# Substitutions in an antibody Fv designed against a halobacterial cupin

The target is a cupin from Halobacteria: MTLDAGEAVAAHDHPEREIVLYLIEGAIELTLDDEEYDLTAGDIVRFDGRREVSPRAIEPSVALILLAERSSD

The starting Fv, with VH and VL each numbered sequentially: VH: EVQLLESGGGLVQPGGSLRLSCAASGFTFSGYSMSWVRQAPGKGLEWVSAIGNRGRRIYYADSVKGRFTISRDNSKNTLYLQMNSLRAEDTAVYYCVKSGQGDGEDGYKALASWGRGTTVTVSS VL: QSVLTQPPSVSEAPGQRVTIACSGSSSIDDDTDVSWYQQLPGKAPTLLIYYNDERASGVSDRFSGSKSGTSASLAISGLQSEDEADYYCAAKDKSTRAWVFGGGTKVTVL

A model of the two together, with the target as the first chain:
């Protein structure tokens, strides 16, 4: 995922997945439901795909996003 | 262990004001959204308000908009509800509620941990 | 306004199974995450089920949740006297971020 400064992805979910976001370059404000997190290069975040996610780049950003199948117990 | 302790309830006349507080411990308070939920005597649960972990995303039930103000102070691990222009129908037990279970990542779309409540009575 | 409808009460003998419906034709769809809460007499509510069918930490496997169409259901198997409580379903509207509770169901063990 590549985002220009100020670019945001609208809130969305991936209900059958677990998500890992690795921020390679830049800075992102990550919104998960009603919660907000500031990410900088090198940060890794793991979250349940049922949460609504909306990243917004504060500066030009490059992230690796892994969408893994949620295992059934 | 998550602990939520409400205070500031009491008896007040219609048109009066109260400020509720909720002292939080046992988790990273600044990482979680919080809600107020109330229950009138003998009645069901009613969601009142929610606030995001940074205090920027704020939501109210229509019944309280313009009269109640939710806020938080993350340096003091405290959630607040300022209640103005109180009415008899605001009489209830008010619960402080945390999103998510414990200090974990599950149940963020749920009202996962509840305090014991504080009683507000609005009566002339 | 979103509405979640529950029966006011249900009763069964010890050891039996009860189910509690939560209906909301405008409030429950494929994207809705329903949660369930137990309120013992004189106590604060506690979370039982979240994400439609996932049990909260420490909740007995006698409790299970499901969702189909515009309805959700809580089931209690092996009914015990300590299960006598009020039970509430809830959902959050994704556009308004407002929570809605069902009216609550009193479970009585006969």

All structures and binding outcomes here come from computation, not from experiment.

## Variant 1: VL lysine 92 to arginine

VL Lys92, in CDR-L3, forms a salt bridge with target Asp34. For the arginine variant, predicted binding is about the same, so the starting design remains the baseline. Arg92 makes the same bridge, which suggests that either positive side chain serves.

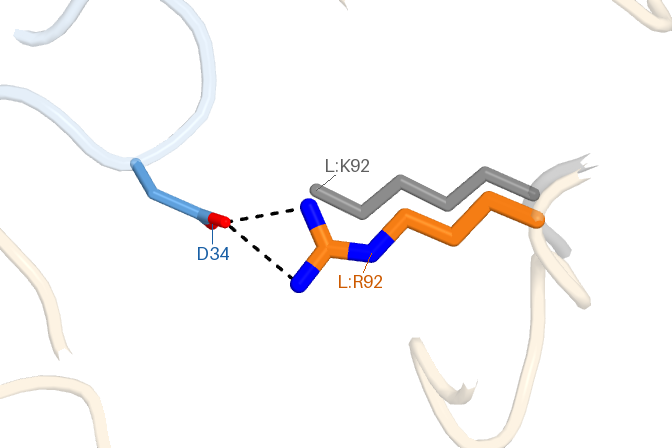
VL lysine 92 to arginine beside target Asp34, with the old side chain gray, the new one orange and the target blue. Only one of the repeated predictions is pictured each time, with dashes for its possible hydrogen bonds; the text goes by what most predictions agree on, which may be fewer bonds.

## Variant 2: VH tyrosine 108 to tryptophan

VH Tyr108, in CDR-H3, only grazes target Arg51. Set against the baseline, the variant roughly matches it in the predictions and is not kept. Trp108 lies against target Glu35 and Arg51, so added contact does not always bring a gain.

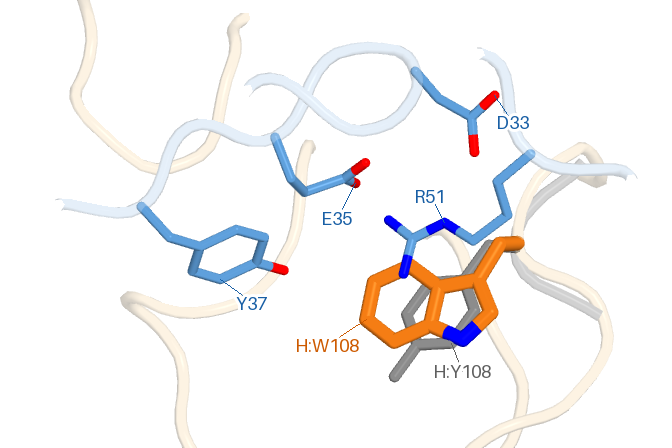
VH tyrosine 108 to tryptophan, with target Asp33, Glu35, Tyr37 and Arg51.

## Variant 3: VL tyrosine 51 to histidine

VL Tyr51, in CDR-L2, rests against target Arg50. If histidine replaces it, binding is expected to be poorer, so tyrosine stays. The variant cannot be placed reliably on the target. The smaller, more polar ring may be a poorer partner for arginine's flat guanidinium group.

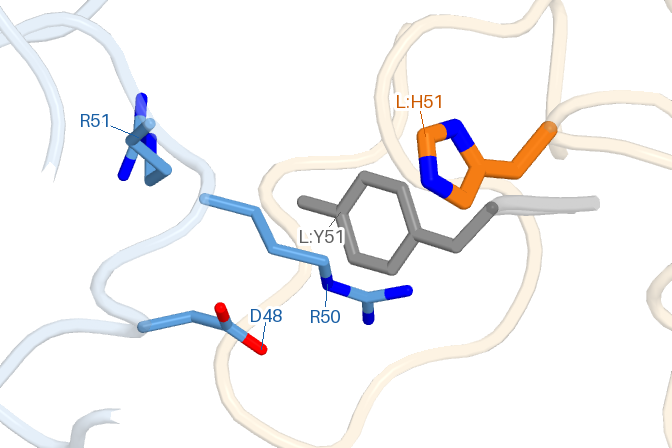
VL tyrosine 51 to histidine, with target Asp48, Arg50 and Arg51.

## Variant 4: VH arginine 54 to tyrosine and arginine 56 to proline

In CDR-H2, VH Arg54 lies against target Glu36 and pairs with Asp38, while VH Arg56 bridges to target Glu29 and Glu36. The two substitutions render the binder far less sticky in the predictions and are dropped. No dependable structure emerges. Losing two positive charges beside an acidic strand is a plausible cause, but proline could also distort the loop.

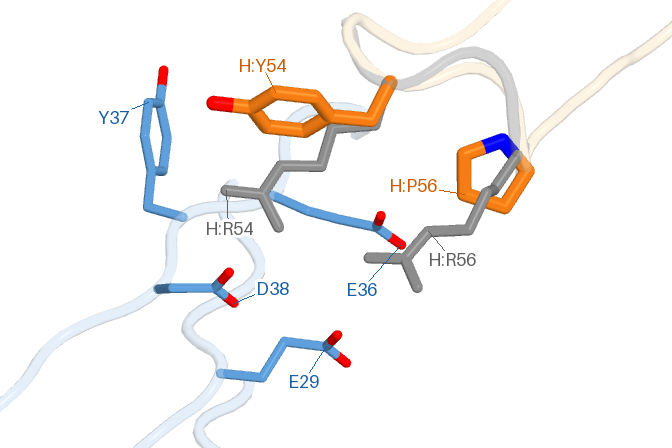
VH arginine 54 to tyrosine and arginine 56 to proline, laid onto the earlier pose near target Glu29, Glu36 and Asp38.

## Variant 5: VH glutamate 105 to isoleucine and VL lysine 92 to arginine

VH Glu105, in CDR-H3, has no lasting contact with the target, and VL Lys92 pairs with target Asp34. This variant is predicted to be a better binder, and both substitutions enter the baseline.

VH Ile105 nestles against target Leu32, Tyr37, Val45 and Phe47, and its backbone hydrogen-bonds to target Arg51. VL Arg92 keeps the Asp34 bridge, while VL Arg97 loses its own bridge to that residue. Since Arg92 alone is neutral, isoleucine probably supplies the gain. It can shield a hydrophobic patch from water, whereas burying a charged glutamate there would be costly.

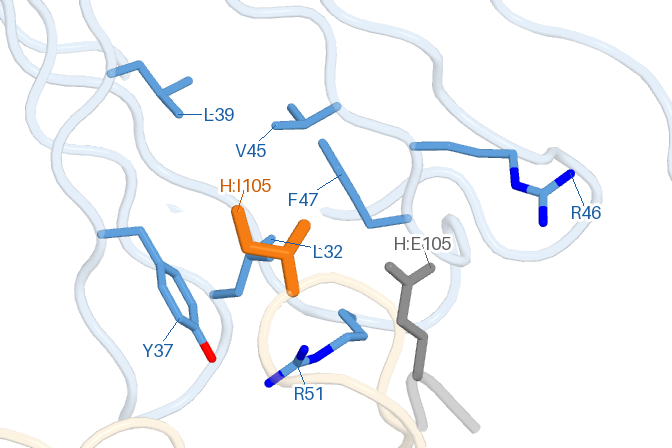
VH glutamate 105 to isoleucine, with the old binder laid onto the new pose near target Leu32, Tyr37, Val45, Phe47 and Arg51.

## Variant 6: VH glycine 52 to valine

VH Gly52, in CDR-H2, just brushes target Asp34. When it comes to valine here, modelled binding gets worse, and glycine stays. Val52 presses on Asp34 and VL Glu54 gains contact with target Arg50, but VL Arg97 loses its bridge to target Glu52. A side chain here may nudge the partners out of their favored fit.

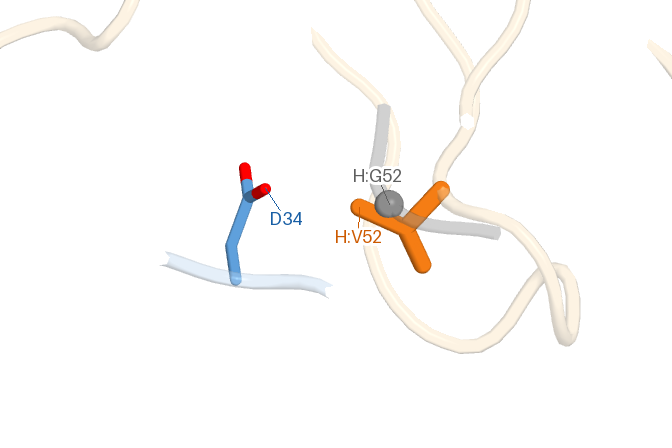
VH glycine 52 to valine, with target Asp34.

## Variant 7: VH glycine 52 to serine

Serine puts a small polar side chain at the same spot beside target Asp34. For this variant, predicted binding is far worse, and the baseline stands. Its placement on the target is uncertain. Serine is smaller than valine yet fares worse, so bulk alone is no explanation. The loop may need a backbone shape that glycine adopts most easily.

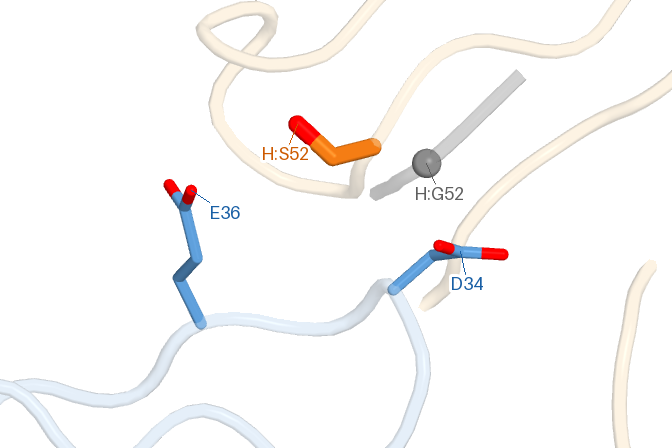
VH glycine 52 to serine, with target Asp34 and Glu36.

## Variant 8: VL aspartate 33 to glutamate and tyrosine 51 to glutamate

In the current baseline, VL Asp33 of CDR-L1 contacts target Arg50, and VL Tyr51 contacts target Asp48 and Arg50. The variant falls far short of the baseline in computed binding and is discarded. It yields no trustworthy complex. Losing the ring and bringing negative charge near target Asp48 could both hurt, though neither substitution is tested alone.

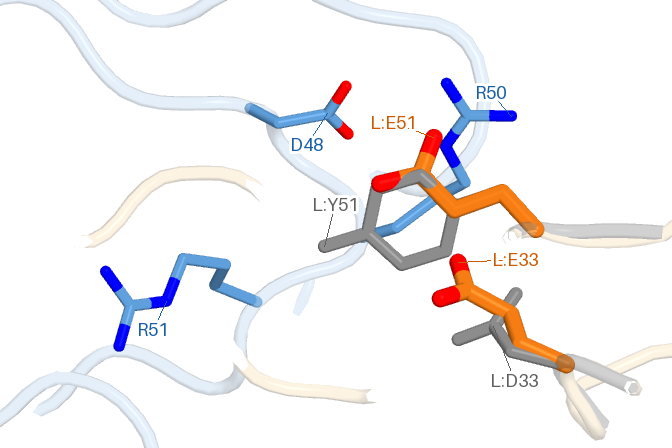
VL aspartate 33 and tyrosine 51, each to glutamate, laid onto the earlier pose near target Asp48, Arg50 and Arg51.

## Variant 9: VH glycine 52 to arginine

VH Gly52, in light contact with target Asp34, now gains a long, positive side chain. If this substitution is made, binding is expected to be far poorer, so it is not kept. The new contacts cannot be read with confidence. Even a charge that complements the acidic neighborhood apparently cannot replace the room or flexibility that glycine provides.

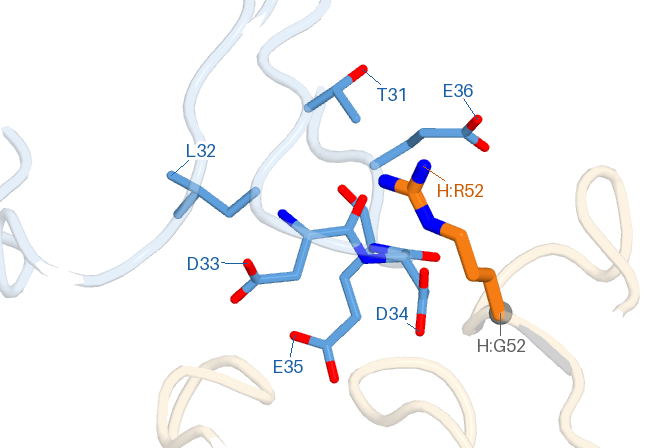
VH glycine 52 to arginine, laid onto the earlier pose beside target Thr31 through Glu36.

## Variant 10: VH glycine 31 to tyrosine and arginine 54 to tryptophan

The backbone of VH Gly31, in CDR-H1, hydrogen-bonds to target Tyr37. VH Arg54 bridges to target Glu29 and Asp38, lies along Glu36 and hydrogen-bonds to its backbone. The two aromatic substitutions render predicted binding much weaker and are dropped. The bound arrangement is unresolved. Lost salt bridges, crowding by the rings, or both may be responsible.

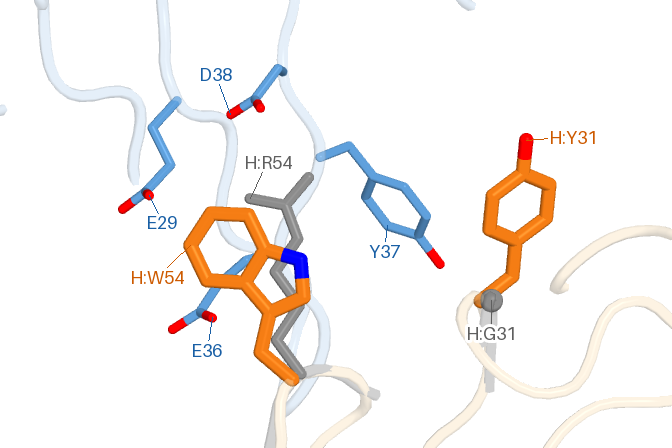
VH glycine 31 to tyrosine and arginine 54 to tryptophan, laid onto the earlier pose near target Glu29, Glu36, Tyr37 and Asp38.

## Variant 11: VH arginine 57 to isoleucine and VL tyrosine 51 to threonine

VH Arg57, in CDR-H2, touches target Asp34 and pairs with Glu36, while VL Tyr51 meets target Asp48 and Arg50. The prediction is a much worse binder, and the baseline holds. No reliable structure is available. The pair removes a charge and a ring at separate sites, and either loss could matter.

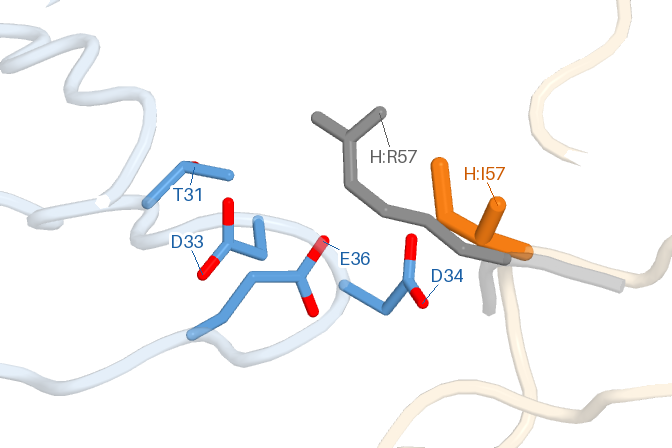
VH arginine 57 to isoleucine, laid onto the earlier pose near target Thr31, Asp33, Asp34 and Glu36.

## Variant 12: VH arginine 56 to phenylalanine

VH Arg56 forms a salt bridge with target Glu29 in this baseline. With phenylalanine, modelled binding gets far worse, so arginine stays. The binder sits differently, with Phe56 against target Ala27, Glu29, Asp38 and Ile58 and its backbone hydrogen-bonded to Asp38. These contacts apparently do not make up for losing the charge pair and the earlier fit.

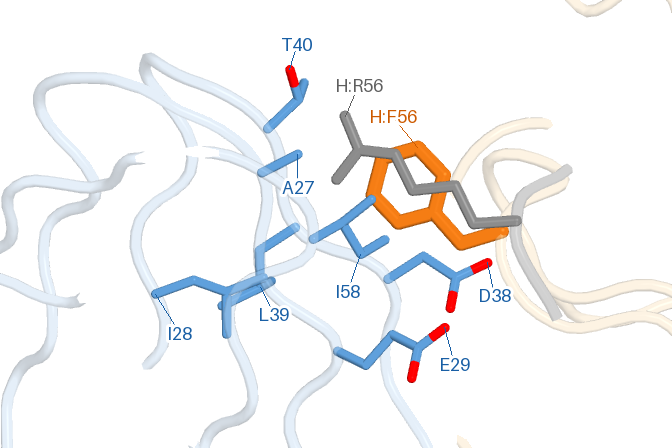
VH arginine 56 to phenylalanine, with the old binder laid onto the new pose near target Ala27, Glu29, Asp38 and Ile58.

## Variant 13: VL aspartate 33 to tyrosine

VL Asp33 sits against target Arg50. For the tyrosine variant, the interface is predicted to bind better, and this becomes the baseline. Tyr33 also contacts Arg50, while VL Tyr51 loses touch with target Asp48. The contacts alone do not explain the gain, though a cation–π interaction between the new ring and the arginine is possible.

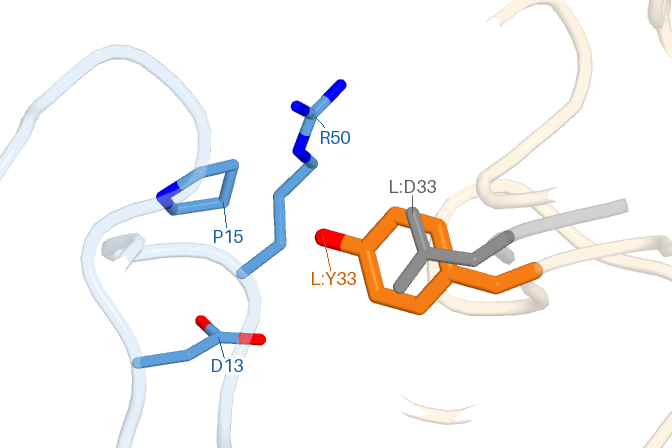
VL aspartate 33 to tyrosine, with target Asp13, Pro15 and Arg50.

## Variant 14: VH asparagine 53 to aspartate and tyrosine 59 to phenylalanine

In CDR-H2, VH Asn53 touches target Glu35 and hydrogen-bonds to the Glu36 backbone, while VH Tyr59 hydrogen-bonds to target Asp34. The variant about equals the baseline in computed binding and is not carried forward.

VH Asp53 keeps the asparagine's contacts and adds a backbone-to-backbone hydrogen bond with target Asp34, but brings like charge near Glu36. VH Phe59 only skims Asp34. Elsewhere, VH Arg56 gains a bridge to target Glu36, VH Arg57 switches its bridge from Glu36 to Asp34, and VH Gly31 loses its bond to target Tyr37. The gains and losses may cancel.

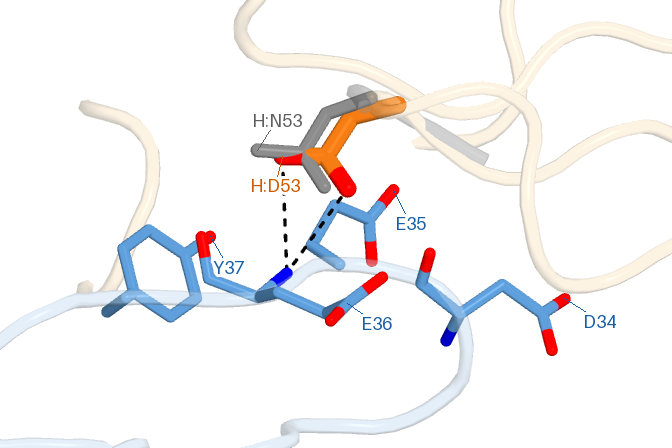
VH asparagine 53 to aspartate, with target Asp34 through Tyr37.

## Variant 15: VH tyrosine 32 to tryptophan

VH Tyr32, in CDR-H1, scarcely reaches target Glu35. If tryptophan takes its place, binding is expected to be better, and the substitution joins the baseline. Trp32 lies against target Glu35 and Arg51, and VH Arg56 gains a bridge to target Glu36. The larger ring probably fills space that tyrosine leaves open. Tryptophan at VH 108 reaches the same two residues without benefit in an earlier baseline, so geometry may matter.

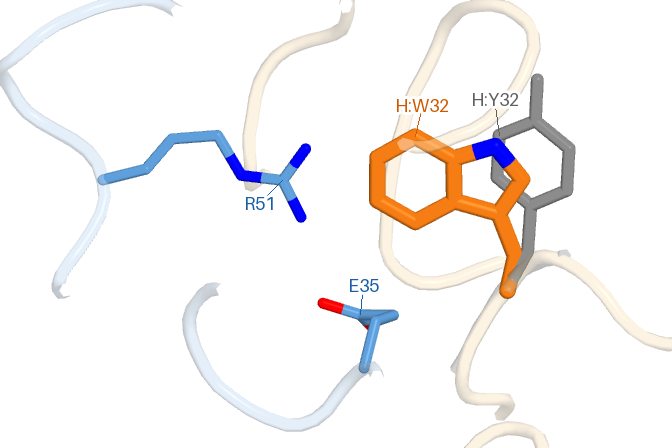
VH tyrosine 32 to tryptophan, with target Glu35 and Arg51.

## Variant 16: VH tyrosine 59 to alanine

VH Tyr59 makes only glancing contact with target Asp34 in this baseline. Alanine renders the binder less sticky in the predictions and is not kept. Ala59 has no persistent target contact. VL Lys94 gains a bridge to target Asp13, and VL Arg97 trades target Glu52 for Asp34. The ring may help by holding neighboring residues in place.

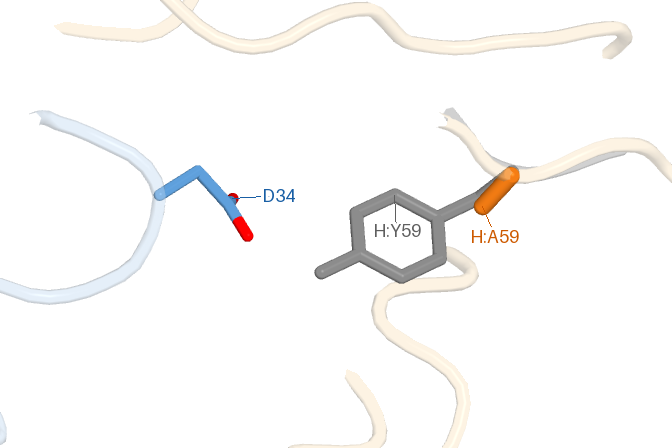
VH tyrosine 59 to alanine, with target Asp34.

## The final design

The best design is variant 15, predicted to bind far better than the start. It carries VH tyrosine 32 to tryptophan, VH glutamate 105 to isoleucine, VL aspartate 33 to tyrosine and VL lysine 92 to arginine.

Its sequence: VH: EVQLLESGGGLVQPGGSLRLSCAASGFTFSGWSMSWVRQAPGKGLEWVSAIGNRGRRIYYADSVKGRFTISRDNSKNTLYLQMNSLRAEDTAVYYCVKSGQGDGIDGYKALASWGRGTTVTVSS VL: QSVLTQPPSVSEAPGQRVTIACSGSSSIDDDTYVSWYQQLPGKAPTLLIYYNDERASGVSDRFSGSKSGTSASLAISGLQSEDEADYYCAARDKSTRAWVFGGGTKVTVL

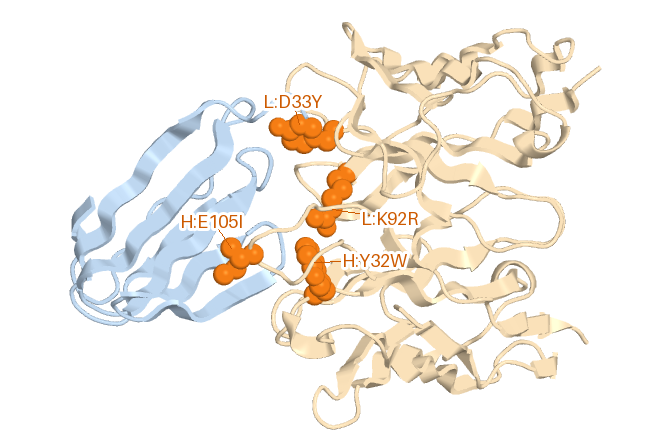
The final complex, with the target pale blue, the binder pale orange and the side chains that differ from the start as orange spheres.

## What this target wants from a binder

The predictions favor positive side chains facing the target's acidic residues Glu29, Asp34, Glu35, Glu36 and Asp38. VH Arg54, Arg56, Arg57 and Lys109 supply them, along with arginine or lysine at VL 92. Further salt bridges join VL Arg97 to target Glu52, VH Asp106 to target Arg46, and VL Glu54 to target Arg50.

They also favor a hydrophobic side chain at VH 105, where isoleucine covers target Leu32, Tyr37, Val45 and Phe47. Aromatic rings suit two target arginines, with tyrosines at VL 33 and 51 against Arg50 and tryptophan at VH 32 against Arg51. VH Gly31, Ser33 and Asn53 add hydrogen bonds along target Glu35 to Tyr37.

The predictions argue against replacing VH Gly52, exchanging the CDR-H2 arginines for uncharged residues, giving up VL Tyr51, or removing the ring at VH 59.